Fitting a nanobody to the helices of a bAvd-like protein

A phenylalanine stands out from a helix at the centre of this binding site, with nanobody side chains gathered around its ring. It belongs to the target, a bAvd-like domain-containing protein from the Microgenomates group. Every structure and every effect on binding described here comes from computation, not experiment.

Target sequence: MGQKLDNITLDILELLFSVPASKDKVDILQQISTKIDLIKVLLRLAKDSQAIQNNKYLGLESILQEIGRMLGRWIRSTKQNSGQGQDKLL

Starting nanobody: EVQLVESGGGLVQPGGSLTLSCAASGFTVSDNIMAWYRQAPGKKRELVAAILLSGTAYYMDSVKGRFTISRDNAKNSVYLQMNSLRAEDTAVYYCARLDPYGPPEVSWGQGTLVTVSS

The two are predicted to dock like this:
């Protein structure tokens, strides 16, 4: 469980660093948002089943909140720059 | 102006150690997501390690237990300590910065070459 959470977190970081070069920034930002939702669920399940220690749970939750706030700002900024932000993703 | 300057690359024998440095200017490393990437000849650039604002570090599987990412806020620098080096670690290593508060942009350094050879 802990290794799976770390692997998903690494995938999210790789996607974040790839956003500037992406042709469809809204699509890649949606993929990141989906992965964050997934890891939040997995993190709760791991804590509830005692598959991870409480300090790892708190650390990962803090990181996901940090990434989530950044992602929200990026989605809004990307839609404003395109001039076509009629469709809300969040 | 944002700048990232890598140093510390070189030739090392298998099993050896190197410390890479990334000196940053134009931003504060502790306010950013910092990472090391590498690109071996004929391969795509891959994420090696990242350090988040909280100080939590993440590593690709092949380097876990051998590499350590760290930062020194007083020197505004990021480091990659590489131990137990293997021939497969031969690559150009890049420092990268992602500003979680700005637009979706990544800043890259020029790269530093690490060669692991007998």
């Amino acid at each position: 469980m802990g290794q799976k959470l770390d692997n998903i977190t690494l995938d999210i970081l790789e996607l974040l660093f790839s956003v500037p070069a992406s042709k469809d920034k809204v699509d890649i930002l949606q993929q990141i948002s989906t992965k964050i939702d997934l890891i939040k669920v997995l993190l709760r399940l791991a804590k509830d089943s005692q598959a991870i220690q409480n300090n790892k749970y708190l650390g990962l939750e803090s990181i996901l909140q940090e990434i989530g706030r950044m992602l929200g700002r990026w989605i809004r900024s990307t839609k404003q720059n395109s001039g076509q932000g009629q469709d809300k993703l969040l | 102006e944002v700048q990232l300057v890598e140093s510390g690359g070189g030739l090392v024998q298998p099993g050896g150690s190197l410390t890479l440095s990334c000196a940053a200017s134009g931003f504060t490393v502790s306010d950013n997501i910092m990472a090391w990437y590498r690109q071996a000849p004929g391969k795509k650039r891959e994420l090696v390690a990242a350090i988040l604002l909280s100080g939590t570090a993440y590593y690709m599987d092949s380097v876990k237990g051998r590499f350590t990412i760290s930062r020194d806020n007083a020197k505004n620098s990021v480091y990659l300590q590489m131990n137990s080096l293997r021939a497969e670690d031969t690559a150009v290593y890049y420092c990268a910065r992602l500003d979680p508060y700005g637009p979706p942009e990544v800043s890259w350094g020029q790269g530093t070459l690490v060669t692991v050879s007998s």

Numbering runs sequentially along each chain, not by an antibody scheme. The central ring is target Phe17, part of a hydrophobic surface with Leu13, Ile63, Met70 and Trp74, alongside the charged Glu66 and Arg73. The nanobody meets it with two framework residues and its three binding loops, CDR1, CDR2 and CDR3. Each variant makes substitutions in the best nanobody so far, the baseline, and only a predicted improvement is carried forward.

What happens with Ile33Asp/Gly102Lys? The pair is predicted to impair binding. In the starting design, Ile33 of CDR1 rests against target Phe17 and Met70, while the backbone of Gly102 in CDR3 hydrogen-bonds to target Trp74. The variant cannot be placed reliably. A charge probably suits that oily patch poorly, although either substitution could be responsible.

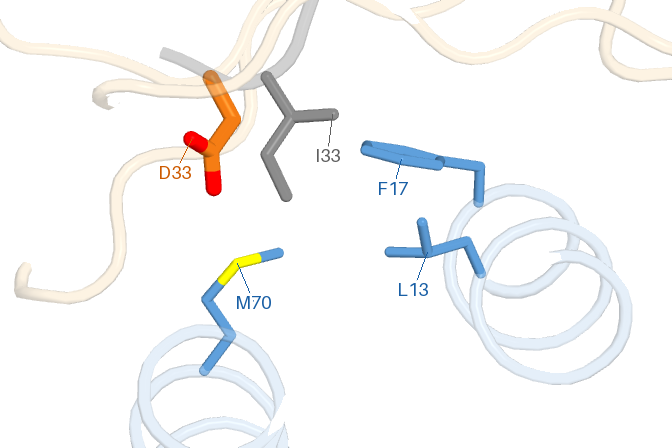
Ile33Asp, with the old side chain in gray, the new one in orange, and target Leu13, Phe17 and Met70 in blue. Throughout, dashed lines are the polar contacts of just the one model drawn; only those that persist from model to model count as bonds in the text.

Does reversing a CDR3 charge with Asp99Arg matter? Predicted binding is essentially unchanged, so the baseline stays. Asp99 only grazes target Met70 and Trp74, whereas Arg99 makes a backbone hydrogen bond to Trp74. Binder Leu53 gains one too, but Pro100 and Gly102 lose theirs, so gains and losses may cancel.

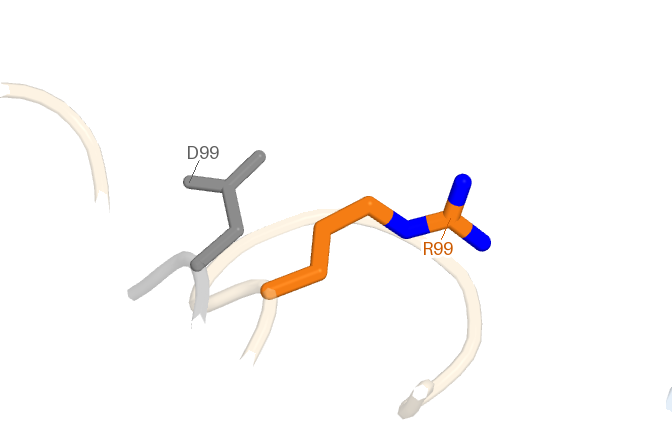
The Asp99Arg substitution, with no target residue near enough to show.

How does Asp31Glu/Ile33Trp fare in CDR1? It is predicted to improve binding and becomes the baseline. Trp33 keeps isoleucine's contacts with target Phe17 and Met70, extends to Leu13, Leu16, Glu66 and Ile67, and hydrogen-bonds to Glu66. An indole offers both a broad nonpolar face and an NH donor, a good match for a greasy surface beside an acid. Position 31 has no lasting target contact before or after, so tryptophan is the likelier cause, though it is not tested alone.

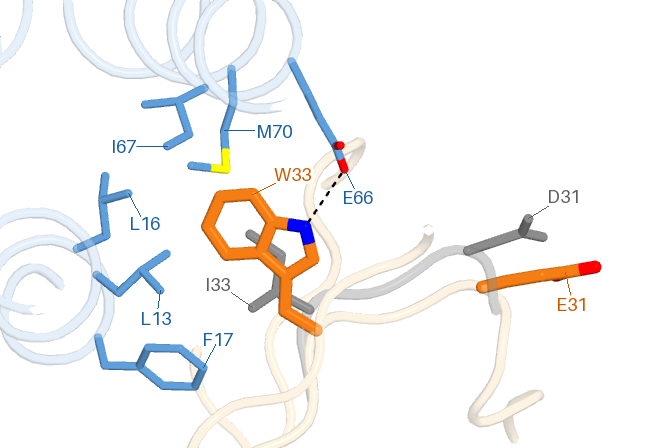
Asp31Glu/Ile33Trp, shown with target Leu13, Leu16, Phe17, Glu66, Ile67 and Met70.

What about Leu53Phe/Leu98Val? This variant is predicted to impair binding severely, and no dependable bound arrangement emerges. Leu53 in CDR2 lies against target Glu66, and Leu98 in CDR3 touches target Phe17 and Trp74. Valine may not fit between those rings as leucine does, but its effect cannot be separated from the added bulk at 53.

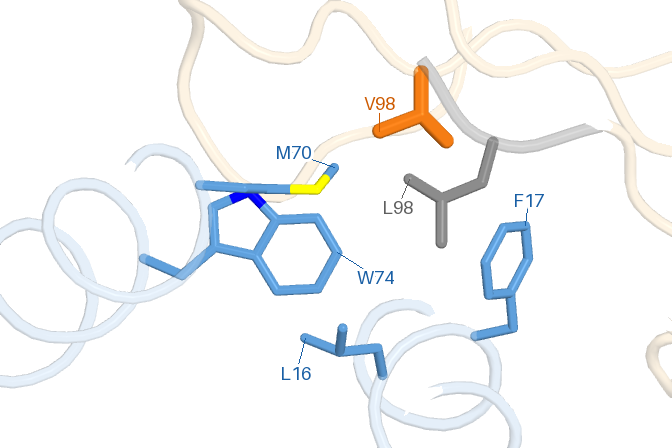
Leu98Val among target Leu16, Phe17, Met70 and Trp74.

What does an acid do in CDR3, as Tyr101Asp? Binding is predicted to be impaired. Tyr101 merely brushes target Arg73, and Asp101 forms a salt bridge with it, so the contacts alone do not explain the result. An exposed ion pair may simply fail to repay the cost of taking water away from its charges.

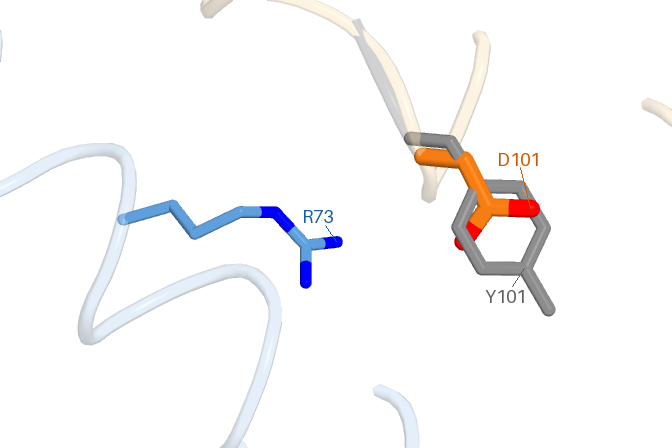
Tyr101Asp beside target Arg73.

How do two tryptophans, Ala50Trp/Leu98Trp, perform? They are predicted to impair binding greatly, leaving the nanobody's placement uncertain. Ala50 in CDR2 sits just within reach of target Leu13, and Leu98 already meets target Phe17 and Trp74. There may be too little room for an indole at one or both positions.

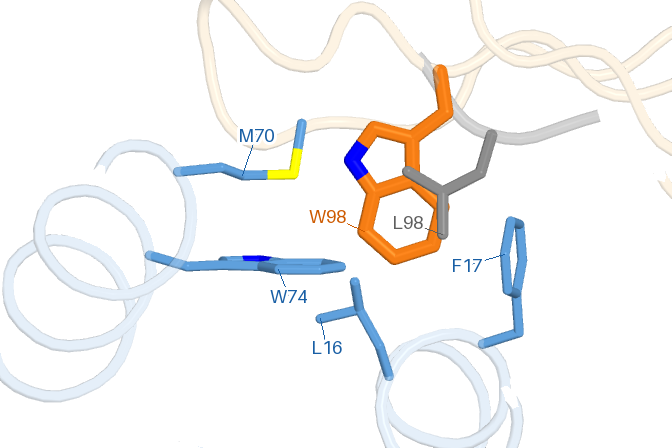
Leu98Trp with target Leu16, Phe17, Met70 and Trp74.

And Tyr58Glu/Pro100Trp/Glu105Phe? Here too, binding is predicted to be badly impaired, with no trustworthy model of the complex. In the baseline, Tyr58 of CDR2 covers target Thr9, Leu13 and Ile63. In CDR3, the Pro100 backbone hydrogen-bonds to target Arg73, and Glu105 skims target Pro20. Replacing a ring with a charge on a largely nonpolar patch is one plausible cause.

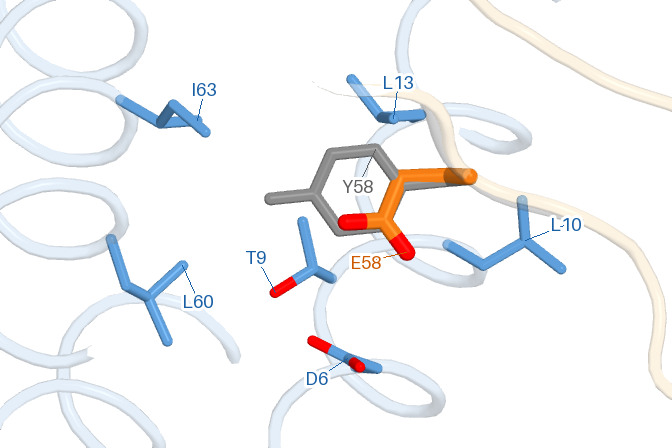
Tyr58Glu overlaid on the earlier design's pose, near target Thr9, Leu13, Leu60 and Ile63.

What comes of Tyr58Gly/Tyr59Ile/Pro100Asn? The combination is predicted to impair binding. Gly58 gives up the ring's packing and hardly reaches target Leu10, while Ile59 loses tyrosine's faint touch on that same residue. Asn100 keeps the backbone bond to target Arg73 and adds contact with Met70. New backbone bonds form elsewhere, but binder Leu47 and Ala96 lose hydrophobic contacts, and the lost packing seems to outweigh the gains.

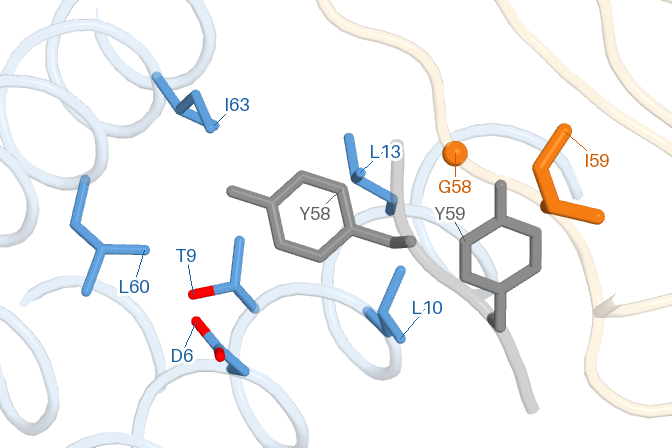
Tyr58Gly/Tyr59Ile facing target Thr9, Leu10, Leu13 and Ile63.

Does one extra carbon in CDR3, Val106Leu, make a difference? It does: the substitution is predicted to impair binding. Val106 touches target Phe17 and Pro20, but leucine keeps only Pro20. Binder Tyr37, Leu47 and Ala50 gain contacts with Phe17, while Leu47 leaves target Leu10 and Leu13, and Leu52 leaves target Ile63. The longer side chain appears to shift how the whole nanobody sits.

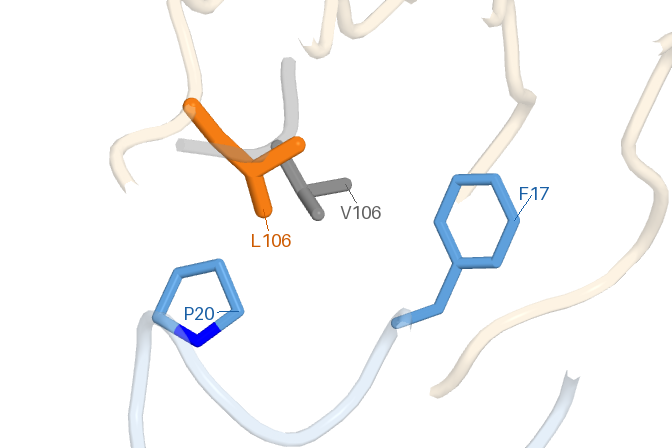
Val106Leu next to target Phe17 and Pro20.

What is the effect of Leu52Trp/Tyr101Gln/Pro104Ile? Together they are predicted to impair binding. In CDR2, Trp52 extends leucine's contacts with target Leu13 and Ile63 to Thr9, Leu16, Glu66 and Ile67. In CDR3, Ile104 adds target Val19 and Pro20 to Trp74, and Gln101 stays at the fringe of Arg73. Binder Trp33 loses target Leu13, however, so the tryptophans may compete for space. More contact need not mean a better fit.

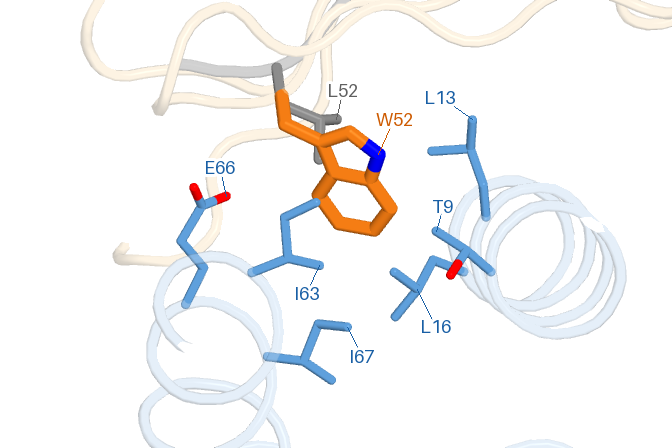
Leu52Trp with target Thr9, Leu13, Leu16, Ile63, Glu66 and Ile67.

How about Trp33Phe/Tyr101Asp? The prediction is sharply impaired binding, without a well-defined complex. Tyr101Asp alone, beside target Arg73, costs less against the same baseline, which implicates Trp33Phe in the extra loss. Phenylalanine is smaller and cannot donate tryptophan's hydrogen bond to target Glu66.

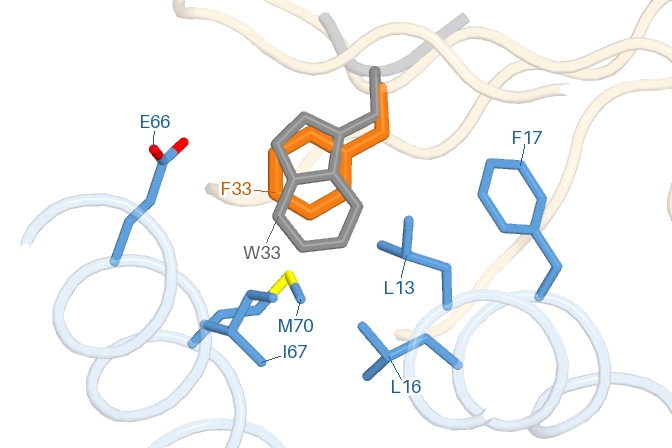
Trp33Phe amid target Leu13, Leu16, Phe17, Glu66, Ile67 and Met70.

What do two methionines in CDR3, Leu98Met/Gly102Met, bring? They are predicted to impair binding heavily, and their contacts cannot be assigned with confidence. Flexible methionine may replace Leu98 poorly against target Phe17 and Trp74, or a side chain at 102 may disturb glycine's backbone bond to Trp74.

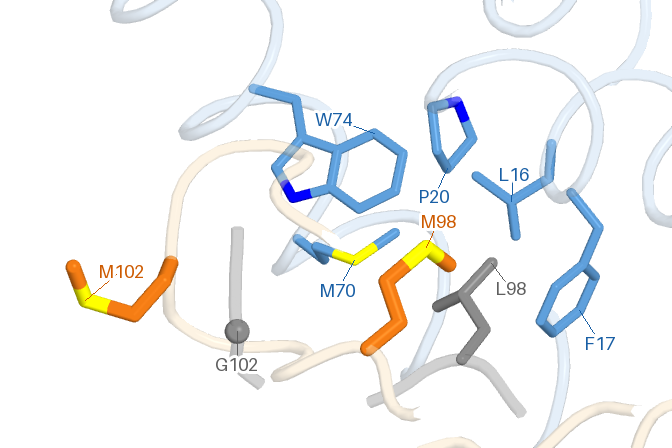
Leu98Met/Gly102Met with target Leu16, Phe17, Pro20, Met70 and Trp74.

How does the same loop respond to Gly102Thr/Pro103Ser? Binding is predicted to be strongly impaired, again with no reliable placement. Gly102 bonds to target Trp74 through its backbone, and Pro103 scarcely meets that residue. Glycine permits unusual backbone angles and proline restricts them, so the original pair may matter mainly for the loop's shape.

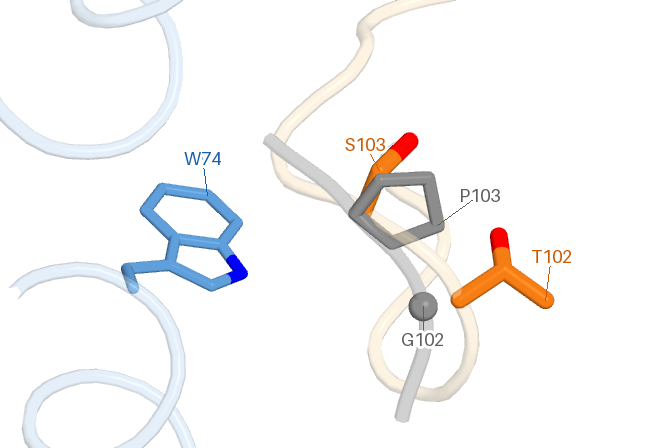
Gly102Thr/Pro103Ser overlaid on the earlier design's pose, beside target Trp74.

What follows from Leu53Thr in CDR2? This substitution is predicted to improve binding and joins Asp31Glu/Ile33Trp in the baseline. Leucine only leans on target Glu66, whereas threonine hydrogen-bonds to it. A small hydroxyl-bearing side chain is probably a better neighbour for a carboxylate than a hydrocarbon is.

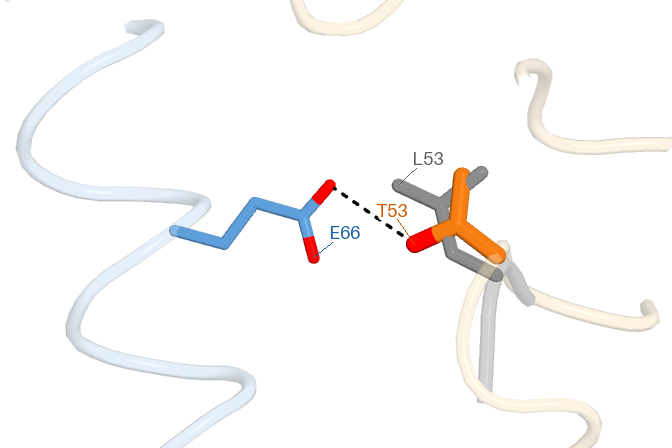
Leu53Thr beside target Glu66.

Does threonine do the same further along CDR2, as Tyr58Thr? No, it is predicted to impair binding severely. Tyr58 spans target Asp6, Thr9, Leu13 and Ile63, while Thr58 reaches only Leu13. Added packing by binder Thr53 and Pro100 does not compensate. As a lone substitution, this is the clearest sign that the position favors a broad side chain able to bridge the helices.

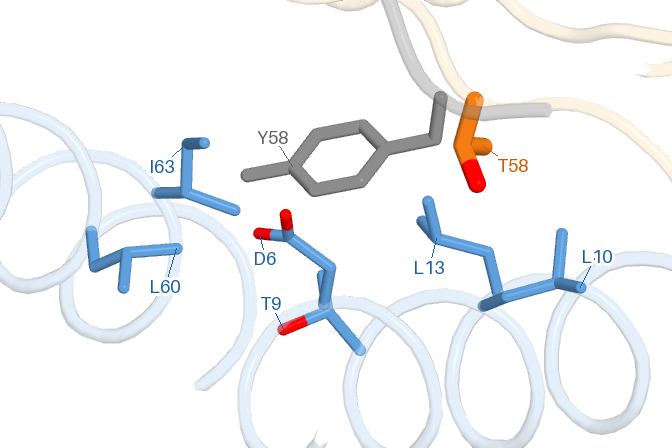
Tyr58Thr facing target Asp6, Thr9, Leu13 and Ile63.

Where does Trp33Phe/Gly102Pro lead? It is predicted to impair binding. Phe33 still packs against target Phe17, Glu66, Ile67 and Met70, but loses Leu13, Leu16 and the hydrogen bond to Glu66. Pro102 trades glycine's backbone bond for packing against target Arg73, Trp74 and Ser77. Each substitution removes an NH donor, and either could contribute.

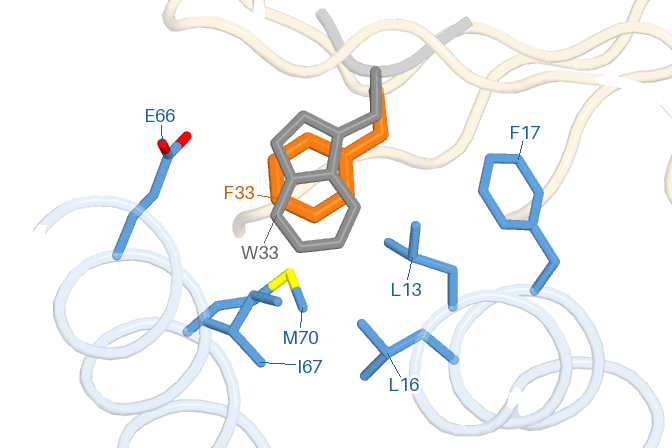
Trp33Phe shown against target Leu13, Leu16, Phe17, Glu66, Ile67 and Met70.

What about Thr56Ile/Tyr58Phe/Tyr101Gly? The trio is predicted to improve binding and is carried forward. In CDR2, Ile56 keeps threonine's contact with target Ile63 and adds Gly59, while Phe58 retains tyrosine's partners and adds target Leu60. Gly101 drops a ring that only brushed target Glu66 and Arg73. Shedding two hydroxyls plausibly suits the nonpolar patch around Ile63, though no substitution can take the credit alone.

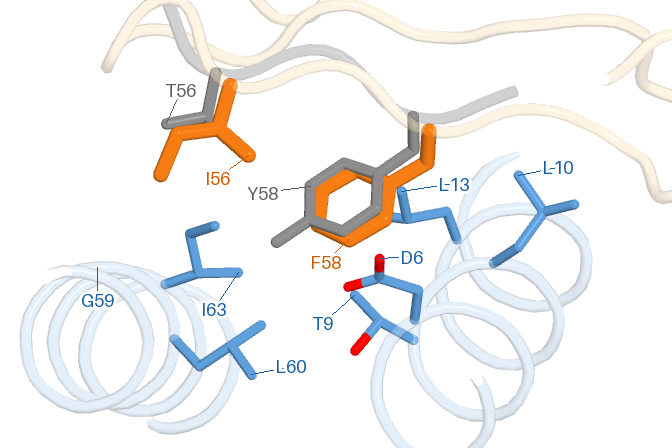
Thr56Ile/Tyr58Phe with target Asp6, Thr9, Leu13, Gly59, Leu60 and Ile63.

What happens when the original isoleucine returns in Trp33Ile/Gly102Pro? Binding is predicted to be greatly impaired, and the variant has no convincing bound position. It removes both the indole that reaches from target Leu13 to Glu66 and the glycine that bonds to target Trp74. Isoleucine is tolerated in the starting design, so the damage may come from weakening both sites at once.

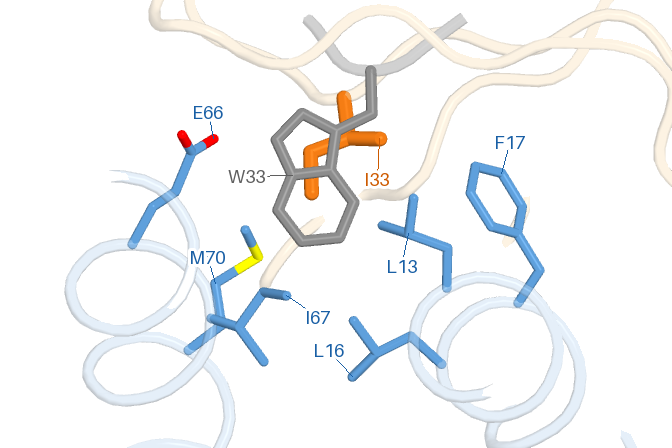
Trp33Ile among target Leu13, Leu16, Phe17, Glu66, Ile67 and Met70.

The best design overall carries Asp31Glu/Ile33Trp/Leu53Thr/Thr56Ile/Tyr58Phe/Tyr101Gly. It is predicted to bind far better than the starting nanobody, and its interface is modelled with confidence.

Final sequence: EVQLVESGGGLVQPGGSLTLSCAASGFTVSENWMAWYRQAPGKKRELVAAILTSGIAFYMDSVKGRFTISRDNAKNSVYLQMNSLRAEDTAVYYCARLDPGGPPEVSWGQGTLVTVSS

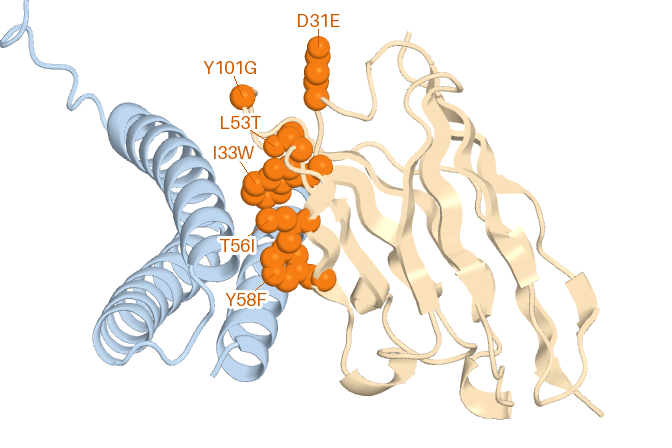
The whole final complex, with the target in pale blue, the nanobody in pale orange, and side chains that differ from the start as orange spheres.

Against this target, the predictions favor a closely fitted hydrophobic surface built around two aromatic binder residues. Tryptophan at 33 covers the patch beside target Phe17 and hydrogen-bonds to Glu66, which also takes a hydrogen bond from binder Thr53. A ring at 58, phenylalanine or tyrosine, bridges target Leu13 and Ile63, with nonpolar Ile56 alongside it in the best design. Binder Ala35, Tyr37, Ala96, Leu98 and Val106 surround target Phe17, and Leu47 and Leu52 cover target Leu13. CDR3 holds target Arg73 and Trp74 through the backbones of Pro100 and Gly102, while position 101 can do without a side chain.

The predictions argue against shrinking the rings at 33 and 58, lengthening Val106, or placing aspartate at 101 for the sake of a salt bridge. Charges at 33 or 58, tryptophan at 50 or 52, and every replacement of Leu98 or Gly102 also appear only in poorer variants, although always alongside other substitutions. What they favor is nonpolar side chains sized to the space available, hydrogen-bond donors facing target Glu66, and a CDR3 backbone that keeps its shape.